Client: My target is bacterioferritin: MPTKVEQAKAALLEGLNTDLAGELQAIIMYLTYSAQVKGIHRAHLHEFFEGEIEDETKHARYLARKIVALGGRPTTRPADVPAASTIREMLQNVLRAEEDTIARYVERMKQAEALGDYGLANDLQGFIADETGHKEEAELLLAGDWQA

My starting design is a 93-residue minibinder: SPGLTPEEREEEEERRFTNFKRRVGQRIRDMVREKLKQAGELGSDRLKMLVNEVRFKLKRILRRATSPEQLRALIPIVDRAGATLQATIDAAR

The two are predicted to dock like this:
Amino acid sequence: MPTKVEQAKAALLEGLNTDLAGELQAIIMYLTYSAQVKGIHRAHLHEFFEGEIEDETKHARYLARKIVALGGRPTTRPADVPAASTIREMLQNVLRAEEDTIARYVERMKQAEALGDYGLANDLQGFIADETGHKEEAELLLAGDWQA
Amino acid sequence: SPGLTPEEREEEEERRFTNFKRRVGQRIRDMVREKLKQAGELGSDRLKMLVNEVRFKLKRILRRATSPEQLRALIPIVDRAGATLQATIDAAR
Repeated sequence: MPTKVEQAKAALLEGLNTDLAGELQAIIMYLTYSAQVKGIHRAHLHEFFEGEIEDETKHARYLARKIVALGGRPTTRPADVPAASTIREMLQNVLRAEEDTIARYVERMKQAEALGDYGLANDLQGFIADETGHKEEAELLLAGDWQA
Repeated sequence: SPGLTPEEREEEEERRFTNFKRRVGQRIRDMVREKLKQAGELGSDRLKMLVNEVRFKLKRILRRATSPEQLRALIPIVDRAGATLQATIDAAR
């Protein structure tokens, strides 16, 4: 019979694995989008996508280690990567993914705090700052020269 | 940091560097957002392109920064880039 604490820990572990699947999705998304970008925008977008891959990889490593430390098994299945045919679609998909990720990390922080894991909550706050930066960068790029 | 283990001290230093890097990134984004807004109000695709070229260069420098000294040195560069962009925008009005 699981206690309320055991149920909360299981929910946290499930949530962390959803987050890891999202980070894996982001890595694949940025890697595949970076390979598809052509033309005069290539240099700027490659720099954007390459920088994002590095950040998402750091997040994925952290999540995988934390899941194991909590007794769970890290997922090997990324969330689905949406198709994109244009630079605008790529950036819109990135923006949506960043918004979803921020929302999940806010919920994860609440779960961590409820279990007294303030170290995890603090680190997730840092991840939210990273993803907010990613989101704002995507917004600025969408406002740039390749609109429409 | 007296009283921390070597591992704890290293983690604290990494956290401080990461947070500093985030703050400089936010400074760049805030400046770019403001200049893109002004370029948009003027309807100038040329100004938007210039702002984006400055963003690209600053973000590359930030990404490559590996020490607090490099981050500190970047702050006045961001501020000067913003001032130069502002002068260009003002001249276009």

Where do they meet?

Consultant: On a mostly helical target surface, where acidic residues such as Glu47, Asp130, Glu136 and Glu137 accompany the hydrophobic Leu140 and Leu141. The binder faces it with its first two helices, both rich in arginine. Every structure and binding outcome here is computed, with no experiment behind it.

Client: How does the design with arginine 22 to proline and arginine 60 to glutamate compare with the start?

Consultant: It is predicted to bind more weakly. Originally, binder Arg22 hydrogen-bonds to the target's Gly126 backbone and pairs with its Asp130, while binder Arg60 rests against target Glu47. The variant has no reliable placement. Proline may distort the first helix, and glutamate may repel Glu47.

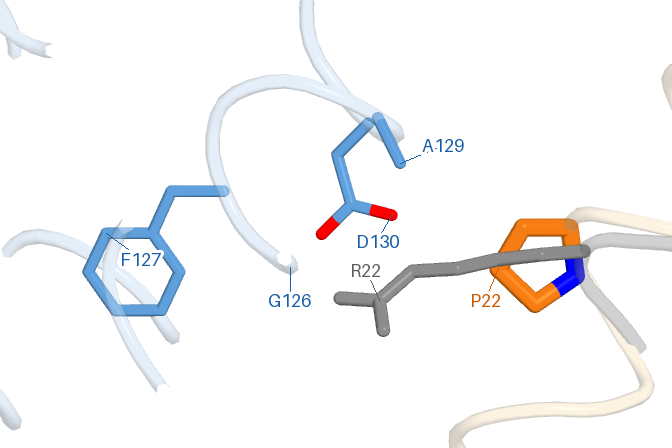
Arginine 22 to proline, overlaid on the earlier pose near target Gly126 and Asp130, with the old side chain gray, the new orange and target residues blue. Only one of the repeated predictions is pictured each time, with dashes for its possible hydrogen bonds; the description keeps to bonds found in a majority of the models.

Client: What happens with arginine 33 to leucine and glutamate 53 to aspartate?

Consultant: Predicted binding goes down, and the binder's position becomes uncertain. Its Arg33 forms a salt bridge with target Glu136 and lies against Leu140, whereas its Glu53 only grazes target His44. Leucine cannot make that bridge, which may explain the loss, though neither substitution is tested alone.

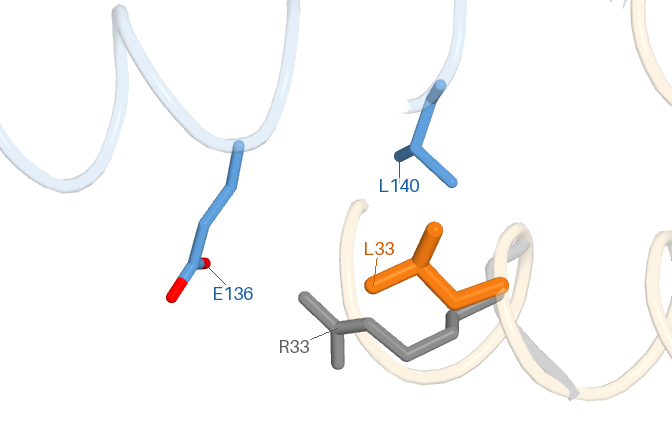
Arginine 33 to leucine, overlaid on the earlier pose beside target Glu136 and Leu140.

Client: Do lysine 35 to methionine and arginine 55 to phenylalanine hurt binding?

Consultant: No, they are predicted to help greatly, and both carry forward in the best design so far. Position 35 has no lasting target contact either way. On the second helix, Phe55 keeps arginine's contacts with target Leu140 and Leu141 and adds Glu137. A nonpolar ring plausibly suits those leucines better than a charge, though Met35 could contribute indirectly. Elsewhere, binder Phe56 reaches target Leu45 and binder Arg64 pairs with target Glu47, while binder Arg15 loses its bridge to target Asp123.

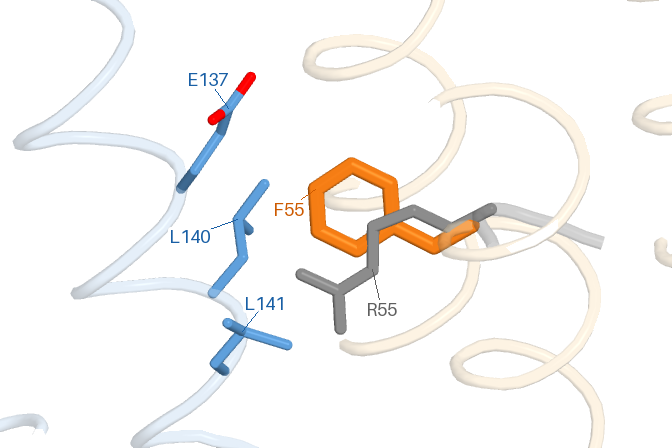
Arginine 55 to phenylalanine, with target Glu137, Leu140 and Leu141.

Client: How does adding lysine 59 to tyrosine and threonine 88 to isoleucine compare with that design?

Consultant: Modelled binding is weaker, so neither is kept. Binder Lys59 forms salt bridges with target Glu52 and Glu137; tyrosine gives these up and packs against the target's Phe48 and Glu137. That trade may be unfavorable, but position 88, on the third helix and without steady target contact, could also matter through the fold.

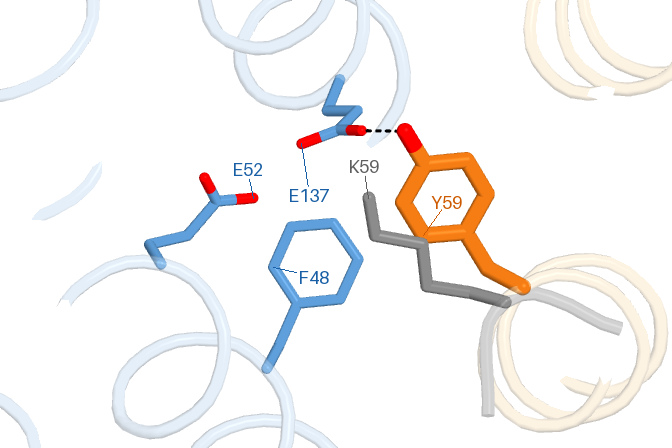
Lysine 59 to tyrosine, with target Phe48, Glu52 and Glu137.

Client: What happens with lysine 48 to alanine and phenylalanine 55 to tryptophan?

Consultant: Binding is expected to fall. Alanine loses only a glancing contact with target Ala143, and tryptophan touches the same residues as phenylalanine. However, binder Arg29 and Val32 lose target Leu140, and binder Phe56 loses target Leu45. The larger ring may be disturbing its neighbors' fit.

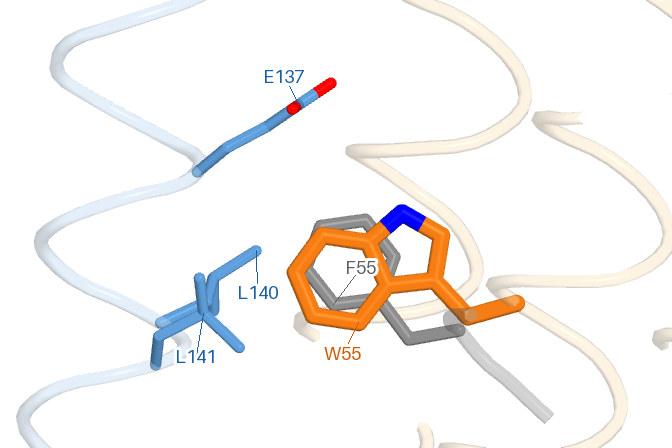
Phenylalanine 55 to tryptophan, with target Glu137, Leu140 and Leu141.

Client: Do glutamate 53 to histidine and phenylalanine 56 to serine hurt?

Consultant: Yes, severely in the prediction, which finds no dependable arrangement. In the best design so far, Glu53 hydrogen-bonds to target His44, and Phe56 nestles among the target's His44, Leu45, Leu141 and Trp146. Small, polar serine probably cannot fill that space, although histidine may add to the loss.

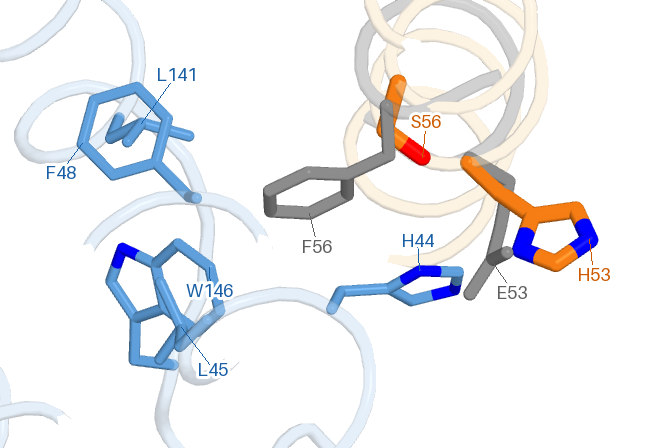
Phenylalanine 56 to serine and glutamate 53 to histidine, overlaid on the earlier pose near target His44, Leu45, Leu141 and Trp146.

Client: How does the design with glutamine 26 to asparagine and arginine 60 to alanine compare?

Consultant: It is predicted to bind far more weakly. Binder Gln26 hydrogen-bonds to target Glu136, and binder Arg60 forms a salt bridge with target Glu47. Neither replacement holds a contact, presumably because asparagine is too short and alanine lacks both reach and charge.

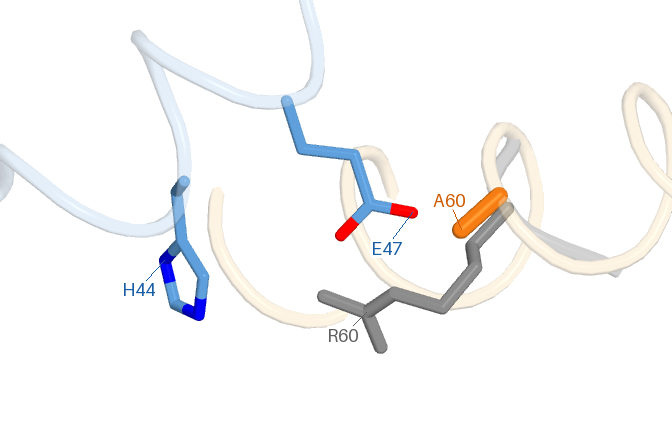
Arginine 60 to alanine, with target His44 and Glu47.

Client: What happens with arginine 22 to valine and arginine 60 to asparagine?

Consultant: Computed binding drops sharply, with no trustworthy placement. Valine cannot reproduce arginine's polar bonds to target Gly126 and Asp130, and asparagine cannot form a salt bridge with target Glu47. This suggests that long, positive side chains matter at one or both positions.

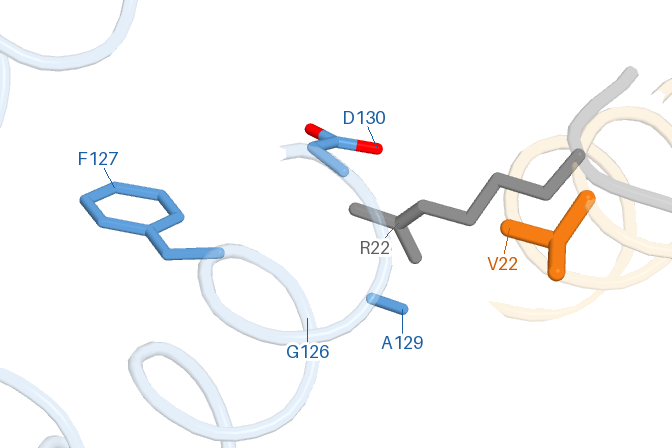
Arginine 22 to valine, with target Gly126, Ala129 and Asp130.

Client: Is binding hurt by glutamate 53 to isoleucine and arginine 63 to glutamate?

Consultant: Yes, the predicted loss is large, and the pose is unresolved. Isoleucine cannot keep the hydrogen bond to target His44. Binder Arg63 lies against target Gly51 and pairs with the neighboring Glu52, so reversing its charge plausibly turns attraction into repulsion.

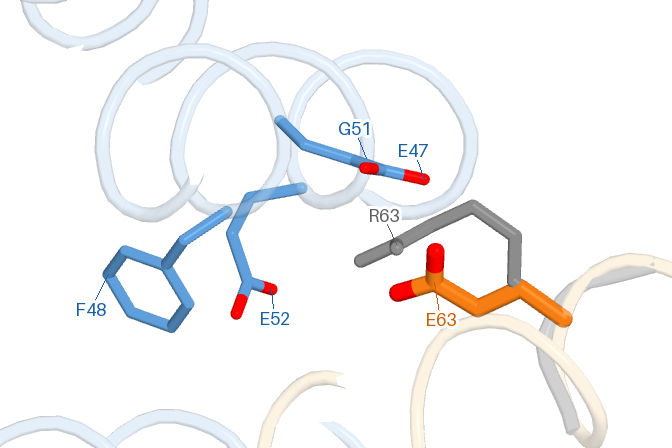
Arginine 63 to glutamate, with target Glu47, Gly51 and Glu52.

Client: How does the design with arginine 29 to leucine and arginine 33 to lysine bind?

Consultant: Far more weakly than the best design so far, by prediction. Binder Arg29 bridges to target Glu136 and Glu137 while touching Gly133 and Leu140; leucine retains only Gly133. Binder Lys33 preserves arginine's contacts, so position 29 is the likelier cause. The binder's Gln26 and Val32 also lose their contacts, although its Arg15 regains target Asp123.

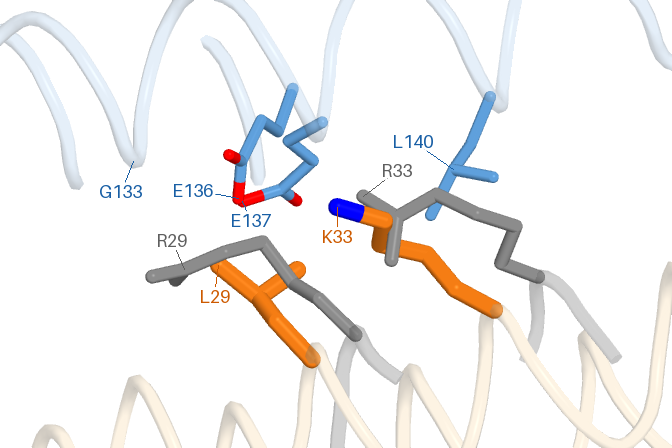
Arginine 29 to leucine and arginine 33 to lysine, with target Gly133, Glu136, Glu137 and Leu140.

Client: What happens with arginine 29 to glutamine and phenylalanine 56 to threonine?

Consultant: Expected binding falls steeply, and no convincing complex emerges. Glutamine lacks the charge to pair with target Glu136 and Glu137, while threonine offers much less surface to target Leu45, Leu141 and Trp146. Either loss could be responsible.

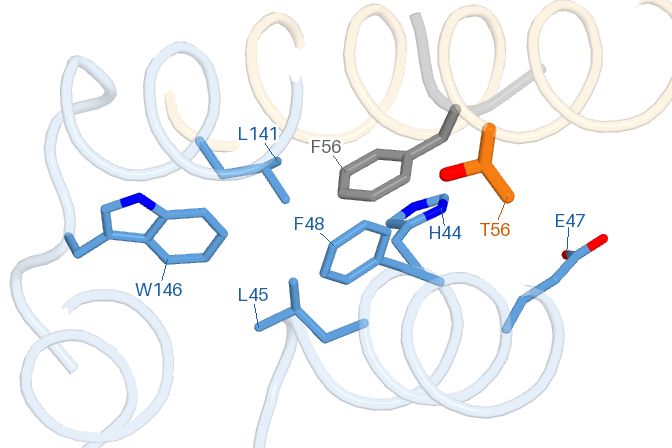
Phenylalanine 56 to threonine, with target His44, Leu45, Leu141 and Trp146.

Client: Do asparagine 52 to leucine and lysine 59 to tyrosine hurt?

Consultant: No, predicted binding improves greatly, and both join Met35 and Phe55 in the best design so far. Binder Asn52 merely brushes target Gly144, whereas leucine packs against target Leu141. Binder Tyr59 gives up lysine's salt bridges but lies against target Phe48, hydrogen-bonding to its backbone and to target Glu52. The binder's Leu36 and Met49 gain target Ala143 and Gly144 respectively, though its Phe55 leaves Leu140.

The same tyrosine fares worse alongside Ile88, so extra hydrophobic packing from Leu52 is an appealing explanation, but its effect is not isolated.

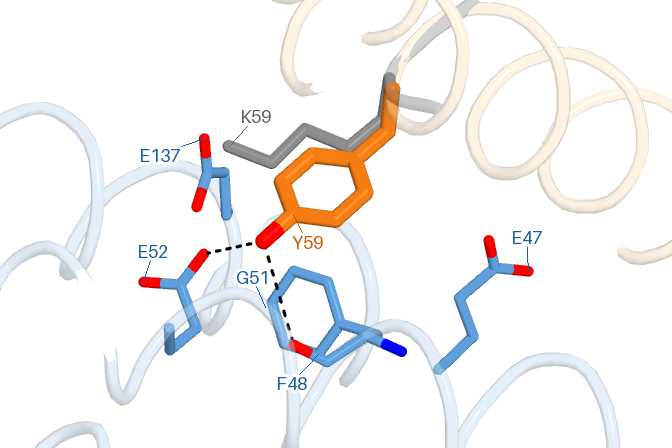
Lysine 59 to tyrosine, with target Phe48, Gly51, Glu52 and Glu137.

Client: How does adding arginine 60 to lysine and arginine 63 to valine compare?

Consultant: Predicted binding is about the same, and neither is adopted. Lysine keeps the salt bridge to target Glu47, suggesting that either positive residue serves. Valine loses arginine's bridges to target Glu54 and Asp55 and its hydrogen bond to the Gly51 backbone. Binder Tyr59 picks up a bond to that backbone and packs more extensively, which may compensate.

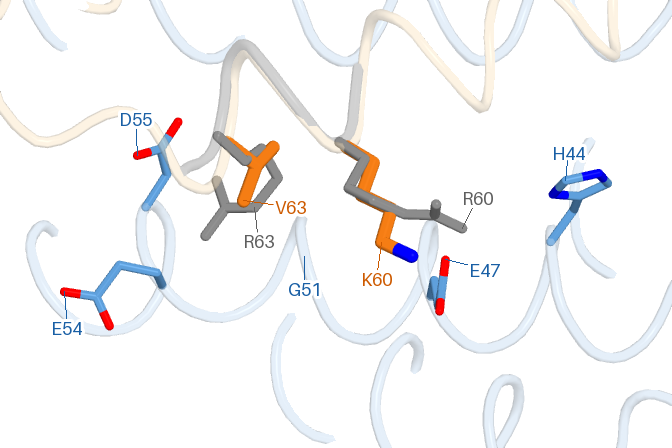
Arginine 63 to valine and arginine 60 to lysine, with target Glu47, Gly51, Glu54 and Asp55.

Client: What happens with leucine 36 to phenylalanine and aspartate 45 to serine?

Consultant: Modelled binding goes down. Binder Leu36 touches target Leu140 and Ala143, but phenylalanine keeps only Ala143. Serine replaces a like-charge encounter with target Asp145 with a hydrogen bond, and binder Lys48 gains bonds to target Ala143 and Asp145. Those gains look favorable, so the lost Leu140 packing may outweigh them.

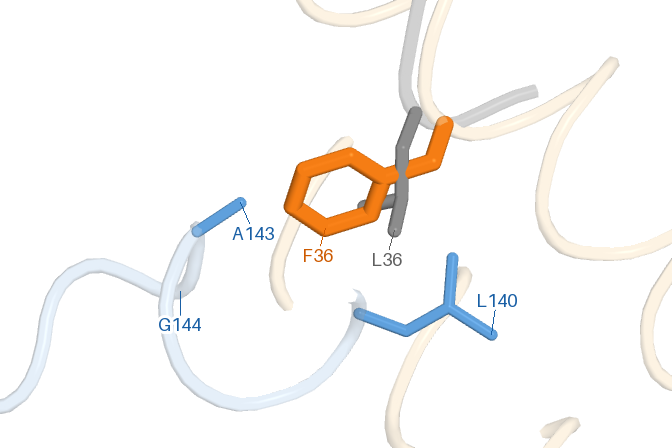
Leucine 36 to phenylalanine, with target Leu140, Ala143 and Gly144.

Client: Do aspartate 45 to leucine and phenylalanine 55 to isoleucine hurt?

Consultant: Yes, predicted binding is far weaker, with no settled placement. Binder Phe55 spans target Phe48, Glu137 and Leu141, which the shorter, branched isoleucine may fail to do. Leucine removes a negative charge near target Asp145 but offers it no polar partner, so it may share responsibility.

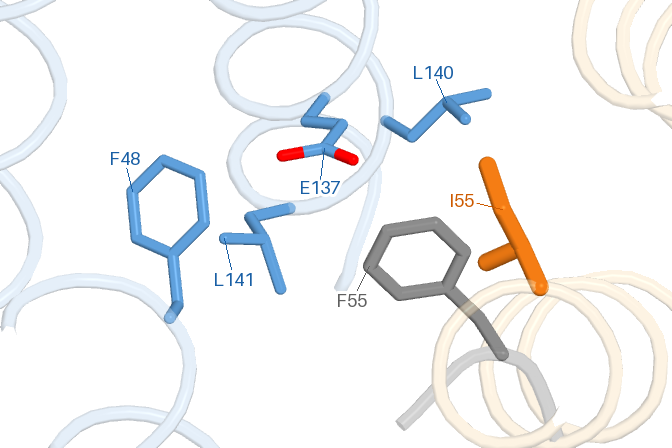
Phenylalanine 55 to isoleucine, with target Phe48, Glu137 and Leu141.

Client: How does the design with glutamate 53 to isoleucine and tyrosine 59 to methionine compare?

Consultant: It is expected to bind much like the best design so far, which stays unchanged. Both positions lose their hydrogen bonds: isoleucine just skims target His41 and His44, and methionine skims target Glu137. Binder Phe55 trades target Phe48 for Leu140, and binder Arg63 loses bonds to target Gly51 and Glu54. The contacts do not explain this tolerance, but neither original side chain appears essential.

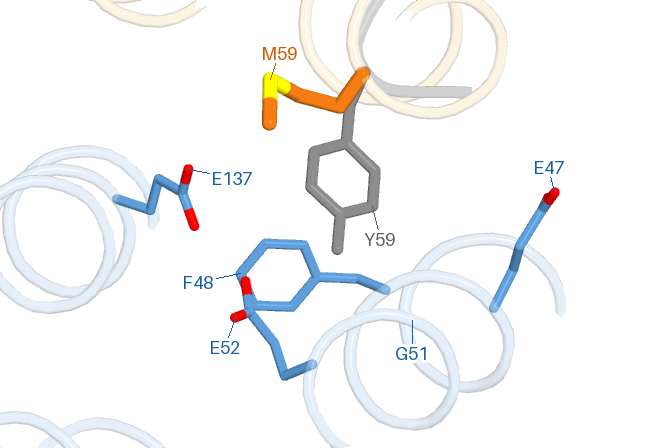
Tyrosine 59 to methionine, with target Phe48, Glu52 and Glu137.

Client: What happens with valine 32 to glutamate and arginine 63 to asparagine?

Consultant: Predicted binding falls a long way, leaving the pose in doubt. Binder Val32 sits against target Leu140, where glutamate would bring negative charge to a hydrophobic spot amid acids. Asparagine cannot keep the bridges to target Glu54 and Asp55, but valine's tolerance at position 63 makes position 32 the stronger suspect.

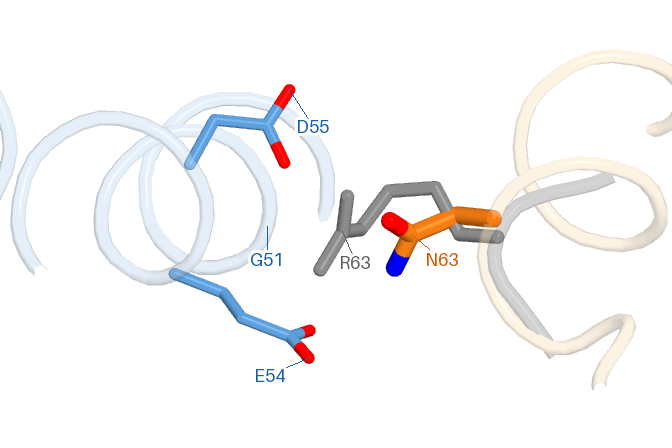
Arginine 63 to asparagine, overlaid on the earlier pose near target Gly51, Glu54 and Asp55.

Client: Which design is best overall?

Consultant: The one combining lysine 35 to methionine, asparagine 52 to leucine, arginine 55 to phenylalanine and lysine 59 to tyrosine. It has a confidently modelled interface and is predicted to bind far better than the start.

Its sequence is: SPGLTPEEREEEEERRFTNFKRRVGQRIRDMVREMLKQAGELGSDRLKMLVLEVFFKLYRILRRATSPEQLRALIPIVDRAGATLQATIDAAR

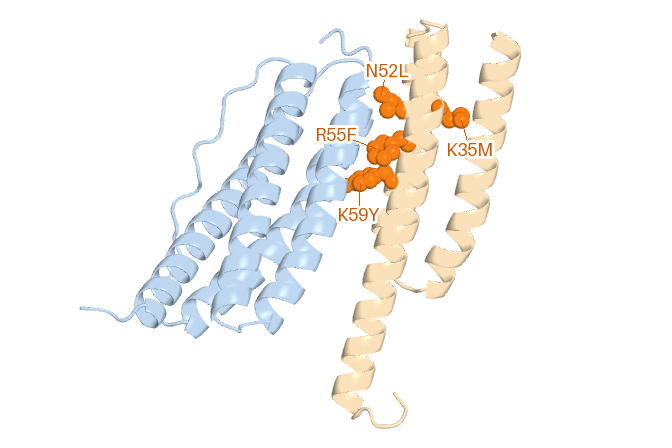
The whole final complex, with the target pale blue, the binder pale orange and side chains that differ from the start as orange spheres.

Client: What does this target want from a binder?

Consultant: The predictions favor a closely fitted hydrophobic center bordered by positive charge. In the center, binder Leu52, Phe55 and Phe56 together cover the target's Leu45, Phe48, Leu141 and Trp146, while binder Val32 and Leu36 cover its Leu140. Around them, binder Arg22 pairs with target Asp130, Arg29 with target Glu136 and Glu137, Arg33 with target Glu136, and arginine or lysine at 60 with target Glu47. Binder Gln26 adds a hydrogen bond to target Glu136. Binder positions 53, 59 and 63 look more forgiving.

Because the substitutions come in pairs, these preferences are inferences. The predictions argue against shrinking the binder's ring at 56, using tryptophan or isoleucine at 55, enlarging 36, removing positive charge at 22, 29, 33 or 60, and placing acids at 32, 60 or 63.